A glutamate on one of the target's helices stood out in this site: in the starting model, an antibody light-chain loop both packed against it and hydrogen-bonded to it. The target was an RNA polymerase sigma factor from Alteromonadales, possibly a single domain of it. Every structure here was predicted, and every binding outcome was inferred from those predictions, not measured.

Target sequence: MDIIESKLIAKVIVDENHHAFAKLVNLHQSQIRNYARRLCKGDNALADDISQETFITAFEKVKNYDARGSFIGWLLTICYRHFLQYIRKNKFVLNDDPIEIQITDNIEPQILIEQALYYVTHEERSAITLNSNFGHTHQEISKIMQLPIGTVKSHISRGKAKIAELLSEKNVDNSKDKKRGAA

Starting antibody Fv: VH: EVQLVESGGDLVKPGGSLKLSCAASGFREEIPMPSWVRQTPDKRLEWVATIYEDGSSTYYPDTVKGRFTISRDNAKNTLYLQMSSLKSEDTAMYYCTRPGFAFFGGFGTFAYWGQGTSVTVSS VL: NIMMTQSPSSLAVSAGEKVTMNCKSSQSLSLSVSKKQSLAWYQQKPGQSPKLLIYWASTRISGVPDRFTGSGSGTDFTLTISSVQTEDLAVYYCHQYLTSSNTTFGGGTKLEIK

Predicted complex (target, then binder):
Amino acid sequence: MDIIESKLIAKVIVDENHHAFAKLVNLHQSQIRNYARRLCKGDNALADDISQETFITAFEKVKNYDARGSFIGWLLTICYRHFLQYIRKNKFVLNDDPIEIQITDNIEPQILIEQALYYVTHEERSAITLNSNFGHTHQEISKIMQLPIGTVKSHISRGKAKIAELLSEKNVDNSKDKKRGAA
Amino acid sequence: EVQLVESGGDLVKPGGSLKLSCAASGFREEIPMPSWVRQTPDKRLEWVATIYEDGSSTYYPDTVKGRFTISRDNAKNTLYLQMSSLKSEDTAMYYCTRPGFAFFGGFGTFAYWGQGTSVTVSS
Amino acid sequence: NIMMTQSPSSLAVSAGEKVTMNCKSSQSLSLSVSKKQSLAWYQQKPGQSPKLLIYWASTRISGVPDRFTGSGSGTDFTLTISSVQTEDLAVYYCHQYLTSSNTTFGGGTKLEIK
């Protein structure tokens, strides 16, 4: 990305510079925490856990960072890997009960869409978040999630279709054209 | 030679307002997520507010949420705490703090502390 | 909303004695993958600001003497001073930092030297 980030990474690699790494955390922690929150369906405690594990791993393994990719992309890769490890270890934590969308008359459209993301698979949720919120290409998402590019495209397409259908039928009041028109 | 210096503590009547400042020096580069922590007269420590380095997110416990606002001016390397609707329970020594490297991904320990500024809320 | 309970609230010992103080949380402080314990210990000497001694339950900050040992996991933690020095007169606080929106301190243990 930029010269400032590259200098910070070099300081961490060369002498385990804790202040340089703290600055890297500050640059990226909002994005990593927001990604983790979406993965975890709004479970903030779990998202903070996974976010902290992401940066612990990044500090320990920064010498393995491939500068040909973006640093945020590398962090997202670690974050997704930790999330997958968590759900494998705790199979019954994330996918049990249906999450009711709490629709009020004045709910912000971004919040409504975020709640709708909880009804898709975690692969669909991850791919949509990385594409729509982070602006990553399908190729970059393929690398982050370690999935074939066709699979990434399928997750995004199916997930967006499911969200659109959900919002058109699930009590998105009689002004559903308003919400669809804003997209 | 990191230094954090709080100022602005005073005697205030209930319902009043006060703005605390914390000037930082000796940092070559920014430390993430500075915070305010207070110590009440019975010596209990209470976290009060945290702000991200870029000001994008703020966090507060329920005891002060809606009454206190943390902010920062990165050009002046200064942290602020705007307090309003003050109560006698807000009487405390207010410390400015910053984390070390010990906590990645958001919230961490309070590694650097100032000397504190005293706030008394009394009629 | 994680409650932190310290015991005892105070104690007095002679220099050279071993001291153990306890901290209990209302829920586990363990991170899910690394199993690091989100628990810190602070020392506050009279008239001074708190000073971070230990993080991750057992990792000493650089410059903290070896006589200070933190241990424990899950919900039960201890701070041990193996041979108390006169300069250790302080209040000791435990602190949980599991999430960014909920960080709390124990009530403190006051250590006095006879």

Numbering runs sequentially along each chain. That glutamate, target Glu53, met light-chain Leu31, Val33 and Ser34. Heavy-chain Phe104 lay against a hydrophobic patch of target Phe21, Val25, Phe55, Ile56 and Phe59, while heavy-chain Tyr52 and Tyr59 hydrogen-bonded to target Arg33. Each mutant was compared with the template, the best design up to that point.

## Heavy-chain E29F

Glu29 in CDR-H1 rested against target Lys23. With phenylalanine there, predicted binding was reduced, and the template was kept. No reliable complex emerged, so the cause was unclear, though a large hydrophobic ring may have suited this loop poorly.

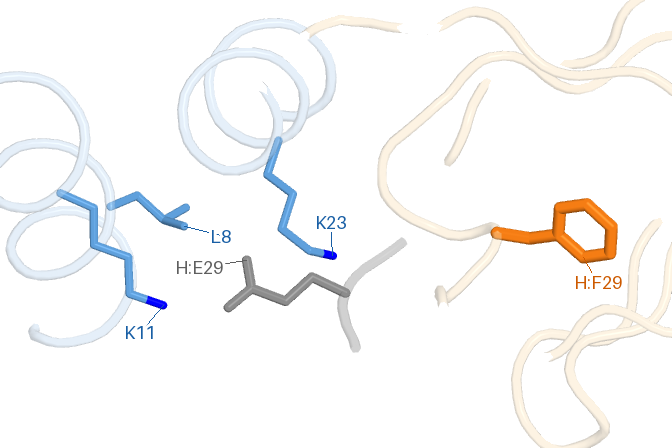
Heavy-chain E29F near target Leu8, Lys11 and Lys23, with the old side chain gray, the new one orange and target residues blue. Only one of the repeated predictions is pictured each time, with dashes for its possible hydrogen bonds; the text follows the consensus of the predictions, so the two can differ.

## Light-chain K35P

Lys35 in CDR-L1 sat close to another positive charge, target Lys89. The proline mutant was predicted to bind more weakly and was dropped. Its placement was uncertain. Proline removed the like charge, but it also restricts the backbone and may have distorted the loop facing target Glu53.

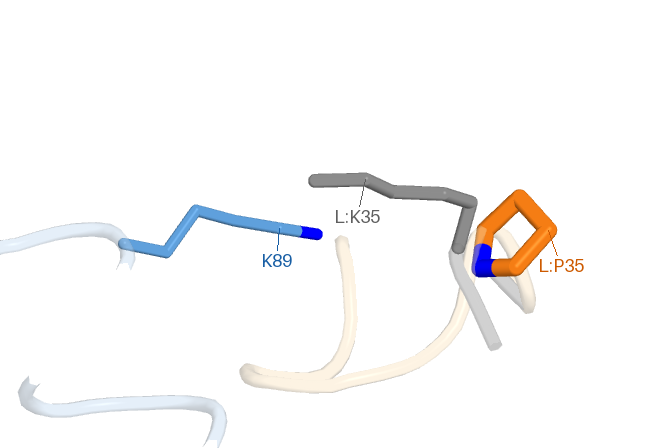
Light-chain K35P beside target Lys89.

## Light-chain L31F

Leu31, also in CDR-L1, leaned on target Gln52 and Glu53. The modelled interaction got weaker with phenylalanine, so leucine stayed. The antibody could not be positioned confidently; perhaps the rigid ring fitted less well than leucine.

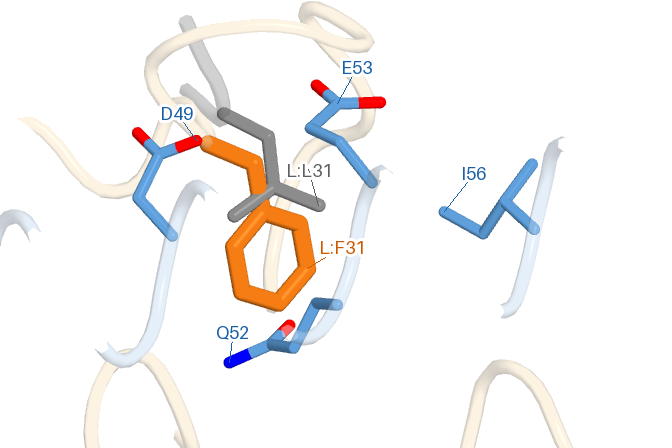
Light-chain L31F with target Asp49, Gln52, Glu53 and Ile56.

## Light-chain L31V

Valine then replaced the same leucine against target Gln52 and Glu53. Predicted affinity was much lower, and the mutation was discarded. Again there was no trustworthy pose. Since both larger and smaller hydrophobic residues lost ground, leucine's particular reach and shape probably mattered.

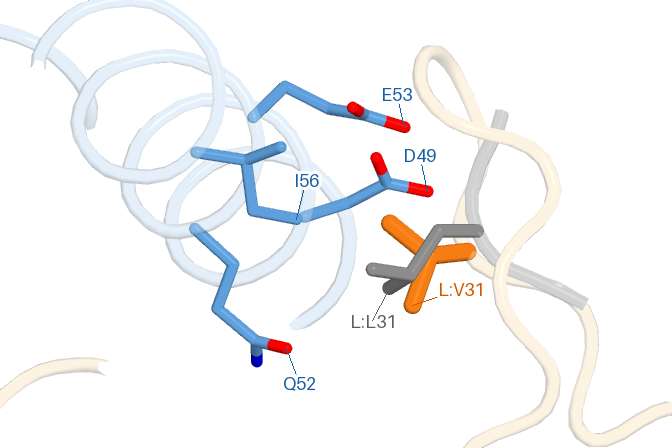
Light-chain L31V with target Asp49, Gln52, Glu53 and Ile56.

## Heavy-chain E29K

This mutation reversed the charge of Glu29, the neighbor of target Lys23. Predicted binding was essentially unchanged, and the template stood. Heavy-chain Lys29 found no lasting partner, while heavy-chain Tyr59 gained packing and a hydrogen bond with target Asn44, and heavy-chain Phe101 moved from target His18 to His19. The glutamate's contact therefore seemed dispensable.

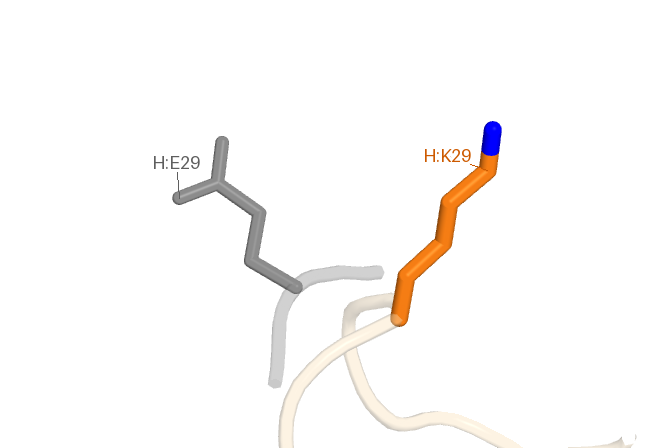
Heavy-chain E29K, with no target residue near enough to draw.

## Light-chain T99S

Thr99 in CDR-L3 touched target Ala45, and serine kept its hydroxyl while removing a methyl group. Predicted binding was improved, and this mutant became the template. Ser99 still touched Ala45. Heavy-chain Tyr59 and Phe107 gained contacts with target Asn44 and Gln29, respectively, and light-chain Ser34 reached target Ile56, although heavy-chain Phe101 left target His18. Losing the branch next to the backbone may have let the interface settle.

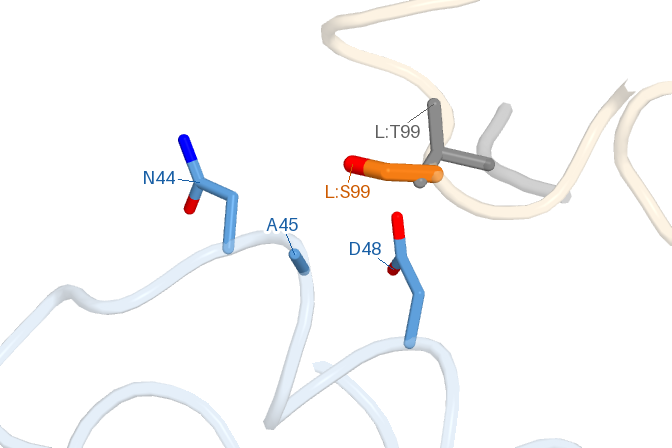
Light-chain T99S among target Asn44, Ala45 and Asp48.

## Light-chain S34D

Ser34 in CDR-L1 hydrogen-bonded to target Glu53 through both backbone and side chain, and touched target Ile56. Aspartate lowered predicted affinity and was not retained. It made no consistent contact, and the antibody adopted a different pose. Repulsion between its carboxylate and Glu53 was a likely cause.

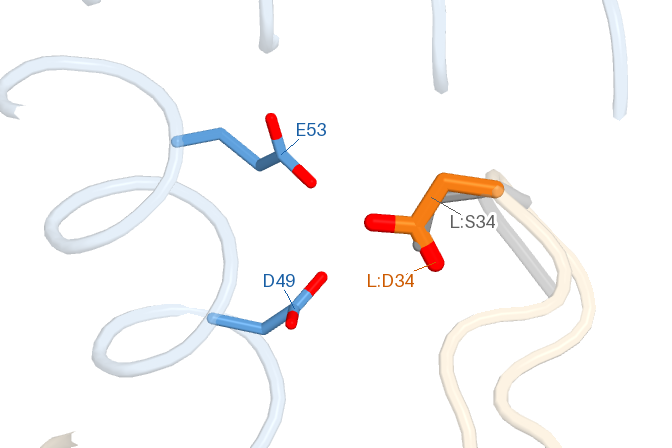
Light-chain S34D with target Asp49 and Glu53.

## Light-chain S32R

In the template, CDR-L1 Ser32 made backbone hydrogen bonds to target Asp49 and Glu53, bonded to Asp49 through its hydroxyl, and touched target Tyr86. The arginine mutant was predicted to bind far more weakly and was set aside. It gave no dependable pose. Although its charge complemented these acids, arginine was probably too long for a place where the backbone approached so closely.

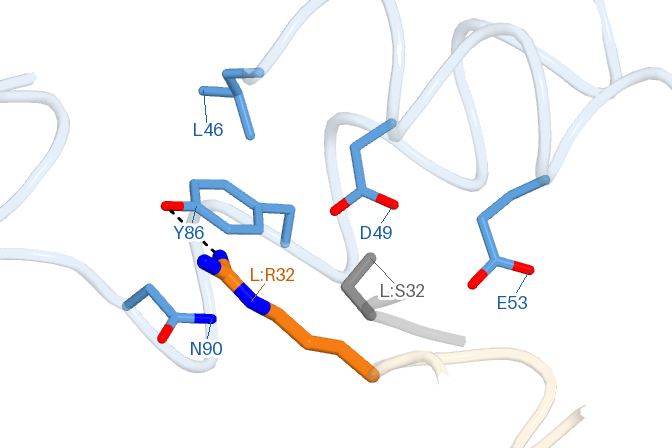
Light-chain S32R with target Asp49, Glu53 and Tyr86.

## Light-chain S99R

Arginine next replaced Ser99, which lay against target Ala45. Predicted affinity stayed about the same, so serine remained. The pose shifted, and Arg99 packed against target Asp49. Heavy-chain Asp54 gained a salt bridge to target Arg33 and heavy-chain Ser56 a hydrogen bond to target Arg37, but other packing and a hydrogen bond disappeared. The gains and losses apparently balanced.

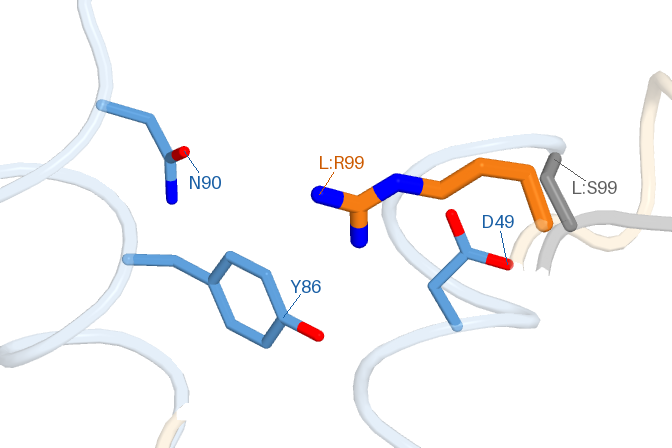
Light-chain S99R with target Asp49, Tyr86 and Asn90.

## Light-chain S101D

Ser101 in CDR-L3 only grazed target Asn44. With aspartate, the modelled interaction got stronger, and the mutation joined T99S in the template. Asp101 hydrogen-bonded to Asn44, while heavy-chain Tyr59 lost its packing there. The carboxylate, a good acceptor for an amide, plausibly turned a marginal contact into a useful one.

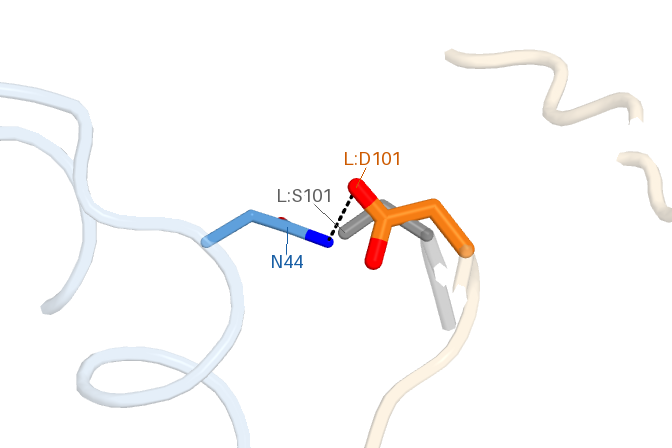
Light-chain S101D beside target Asn44.

## Light-chain L98D

Leu98 in CDR-L3 now made only glancing contact with target Asp48 and Gln52. Predicted binding was sharply reduced by aspartate, and leucine was kept. The new residue held no stable target contact. A charge near Asp48 may have been unfavorable, or leucine may have supported the loop; the lost contacts alone did not explain so large a drop.

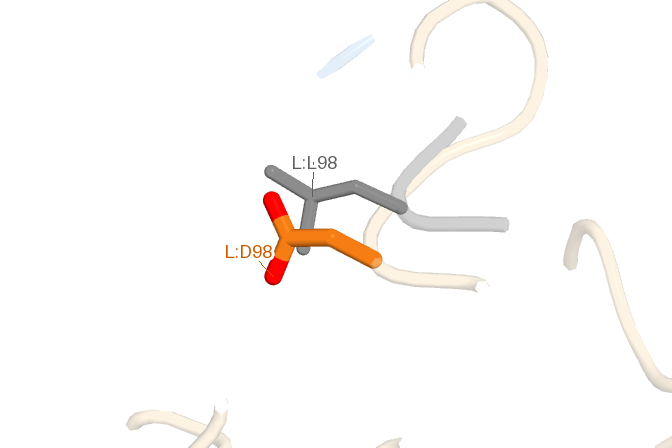
Light-chain L98D, with no target residue close enough to show.

## Light-chain S99G

Glycine removed the side chain of Ser99, which by now touched target Ala45 and Asp48. The modelled interaction was about as strong as before, leaving the template in place. In a shifted pose, Gly99 just brushed Asp48, and light-chain Asp101 lost its bond to target Asn44. New packing by heavy-chain Phe103 and a salt bridge from light-chain Lys36 to target Glu60 may have compensated.

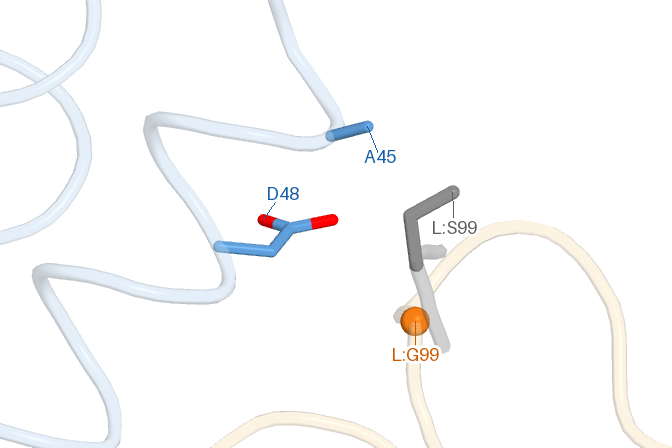
Light-chain S99G with target Ala45 and Asp48.

## Heavy-chain G106L

Gly106 in CDR-H3 scarcely reached target Gln52. The leucine mutant was predicted to bind more tightly and became the template. Leu106 itself had no persistent target contact, but heavy-chain Phe104 gained packing against target Val25. The benefit was probably indirect, perhaps because replacing a flexible glycine steadied the loop.

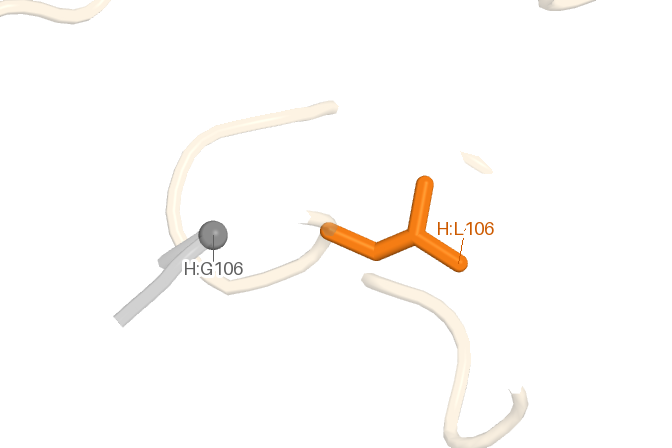
Heavy-chain G106L, with no target residue within drawing range.

## Heavy-chain G105I

The adjacent Gly105 had no regular partner on the target. Isoleucine left predicted binding roughly unchanged and was not carried forward. It lightly touched target Gln52, and heavy-chain Leu106 gained contacts with target Ser51 and Gln52. However, heavy-chain Phe104 traded target Val25 and Phe55 for His18, possibly cancelling the gain.

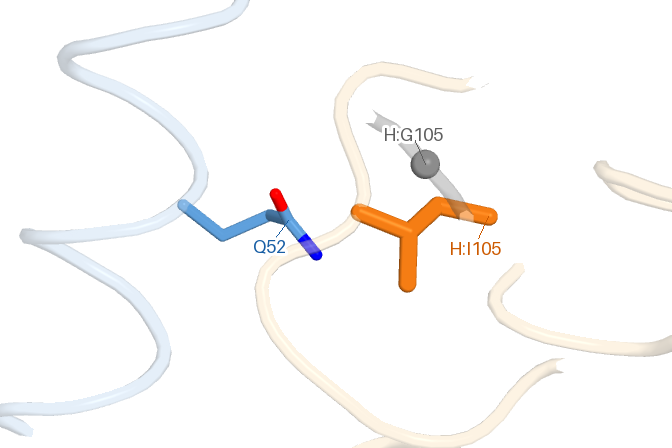
Heavy-chain G105I beside target Gln52.

## The resulting design

The best design combined light-chain T99S/S101D with heavy-chain G106L. Its predicted affinity was far higher than that of the starting antibody, and its interface was modelled with confidence.

Final sequence: VH: EVQLVESGGDLVKPGGSLKLSCAASGFREEIPMPSWVRQTPDKRLEWVATIYEDGSSTYYPDTVKGRFTISRDNAKNTLYLQMSSLKSEDTAMYYCTRPGFAFFGLFGTFAYWGQGTSVTVSS VL: NIMMTQSPSSLAVSAGEKVTMNCKSSQSLSLSVSKKQSLAWYQQKPGQSPKLLIYWASTRISGVPDRFTGSGSGTDFTLTISSVQTEDLAVYYCHQYLSSDNTTFGGGTKLEIK

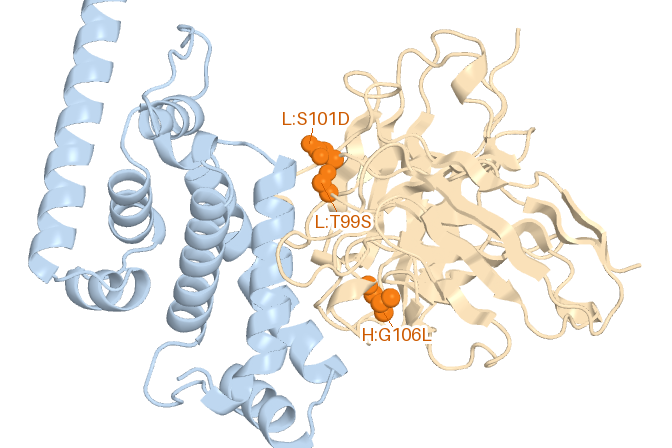
The whole final complex, with the target pale blue, the binder pale orange, and light-chain T99S/S101D and heavy-chain G106L as orange spheres.

On the heavy chain, the predictions favored a design with aromatic Phe104 on the target's hydrophobic patch, flanked by Phe101, Phe103 and Phe107, and with Tyr52 and Tyr59 hydrogen-bonding to target Arg33. None of these was mutated, so their importance was inferred from contacts alone. Leucine was preferred to glycine at heavy-chain position 106.

On the light chain, they favored leucine at 31 and 98, small hydrogen-bonding serines at 32 and 34 facing target Asp49 and Glu53, and aspartate at 101 for target Asn44. Position 99 accepted serine, glycine or arginine, all lacking threonine's branch. The light-chain changes to avoid were acids at 34 or 98, arginine at 32, proline at 35 and a resized side chain at 31, along with phenylalanine at heavy-chain position 29.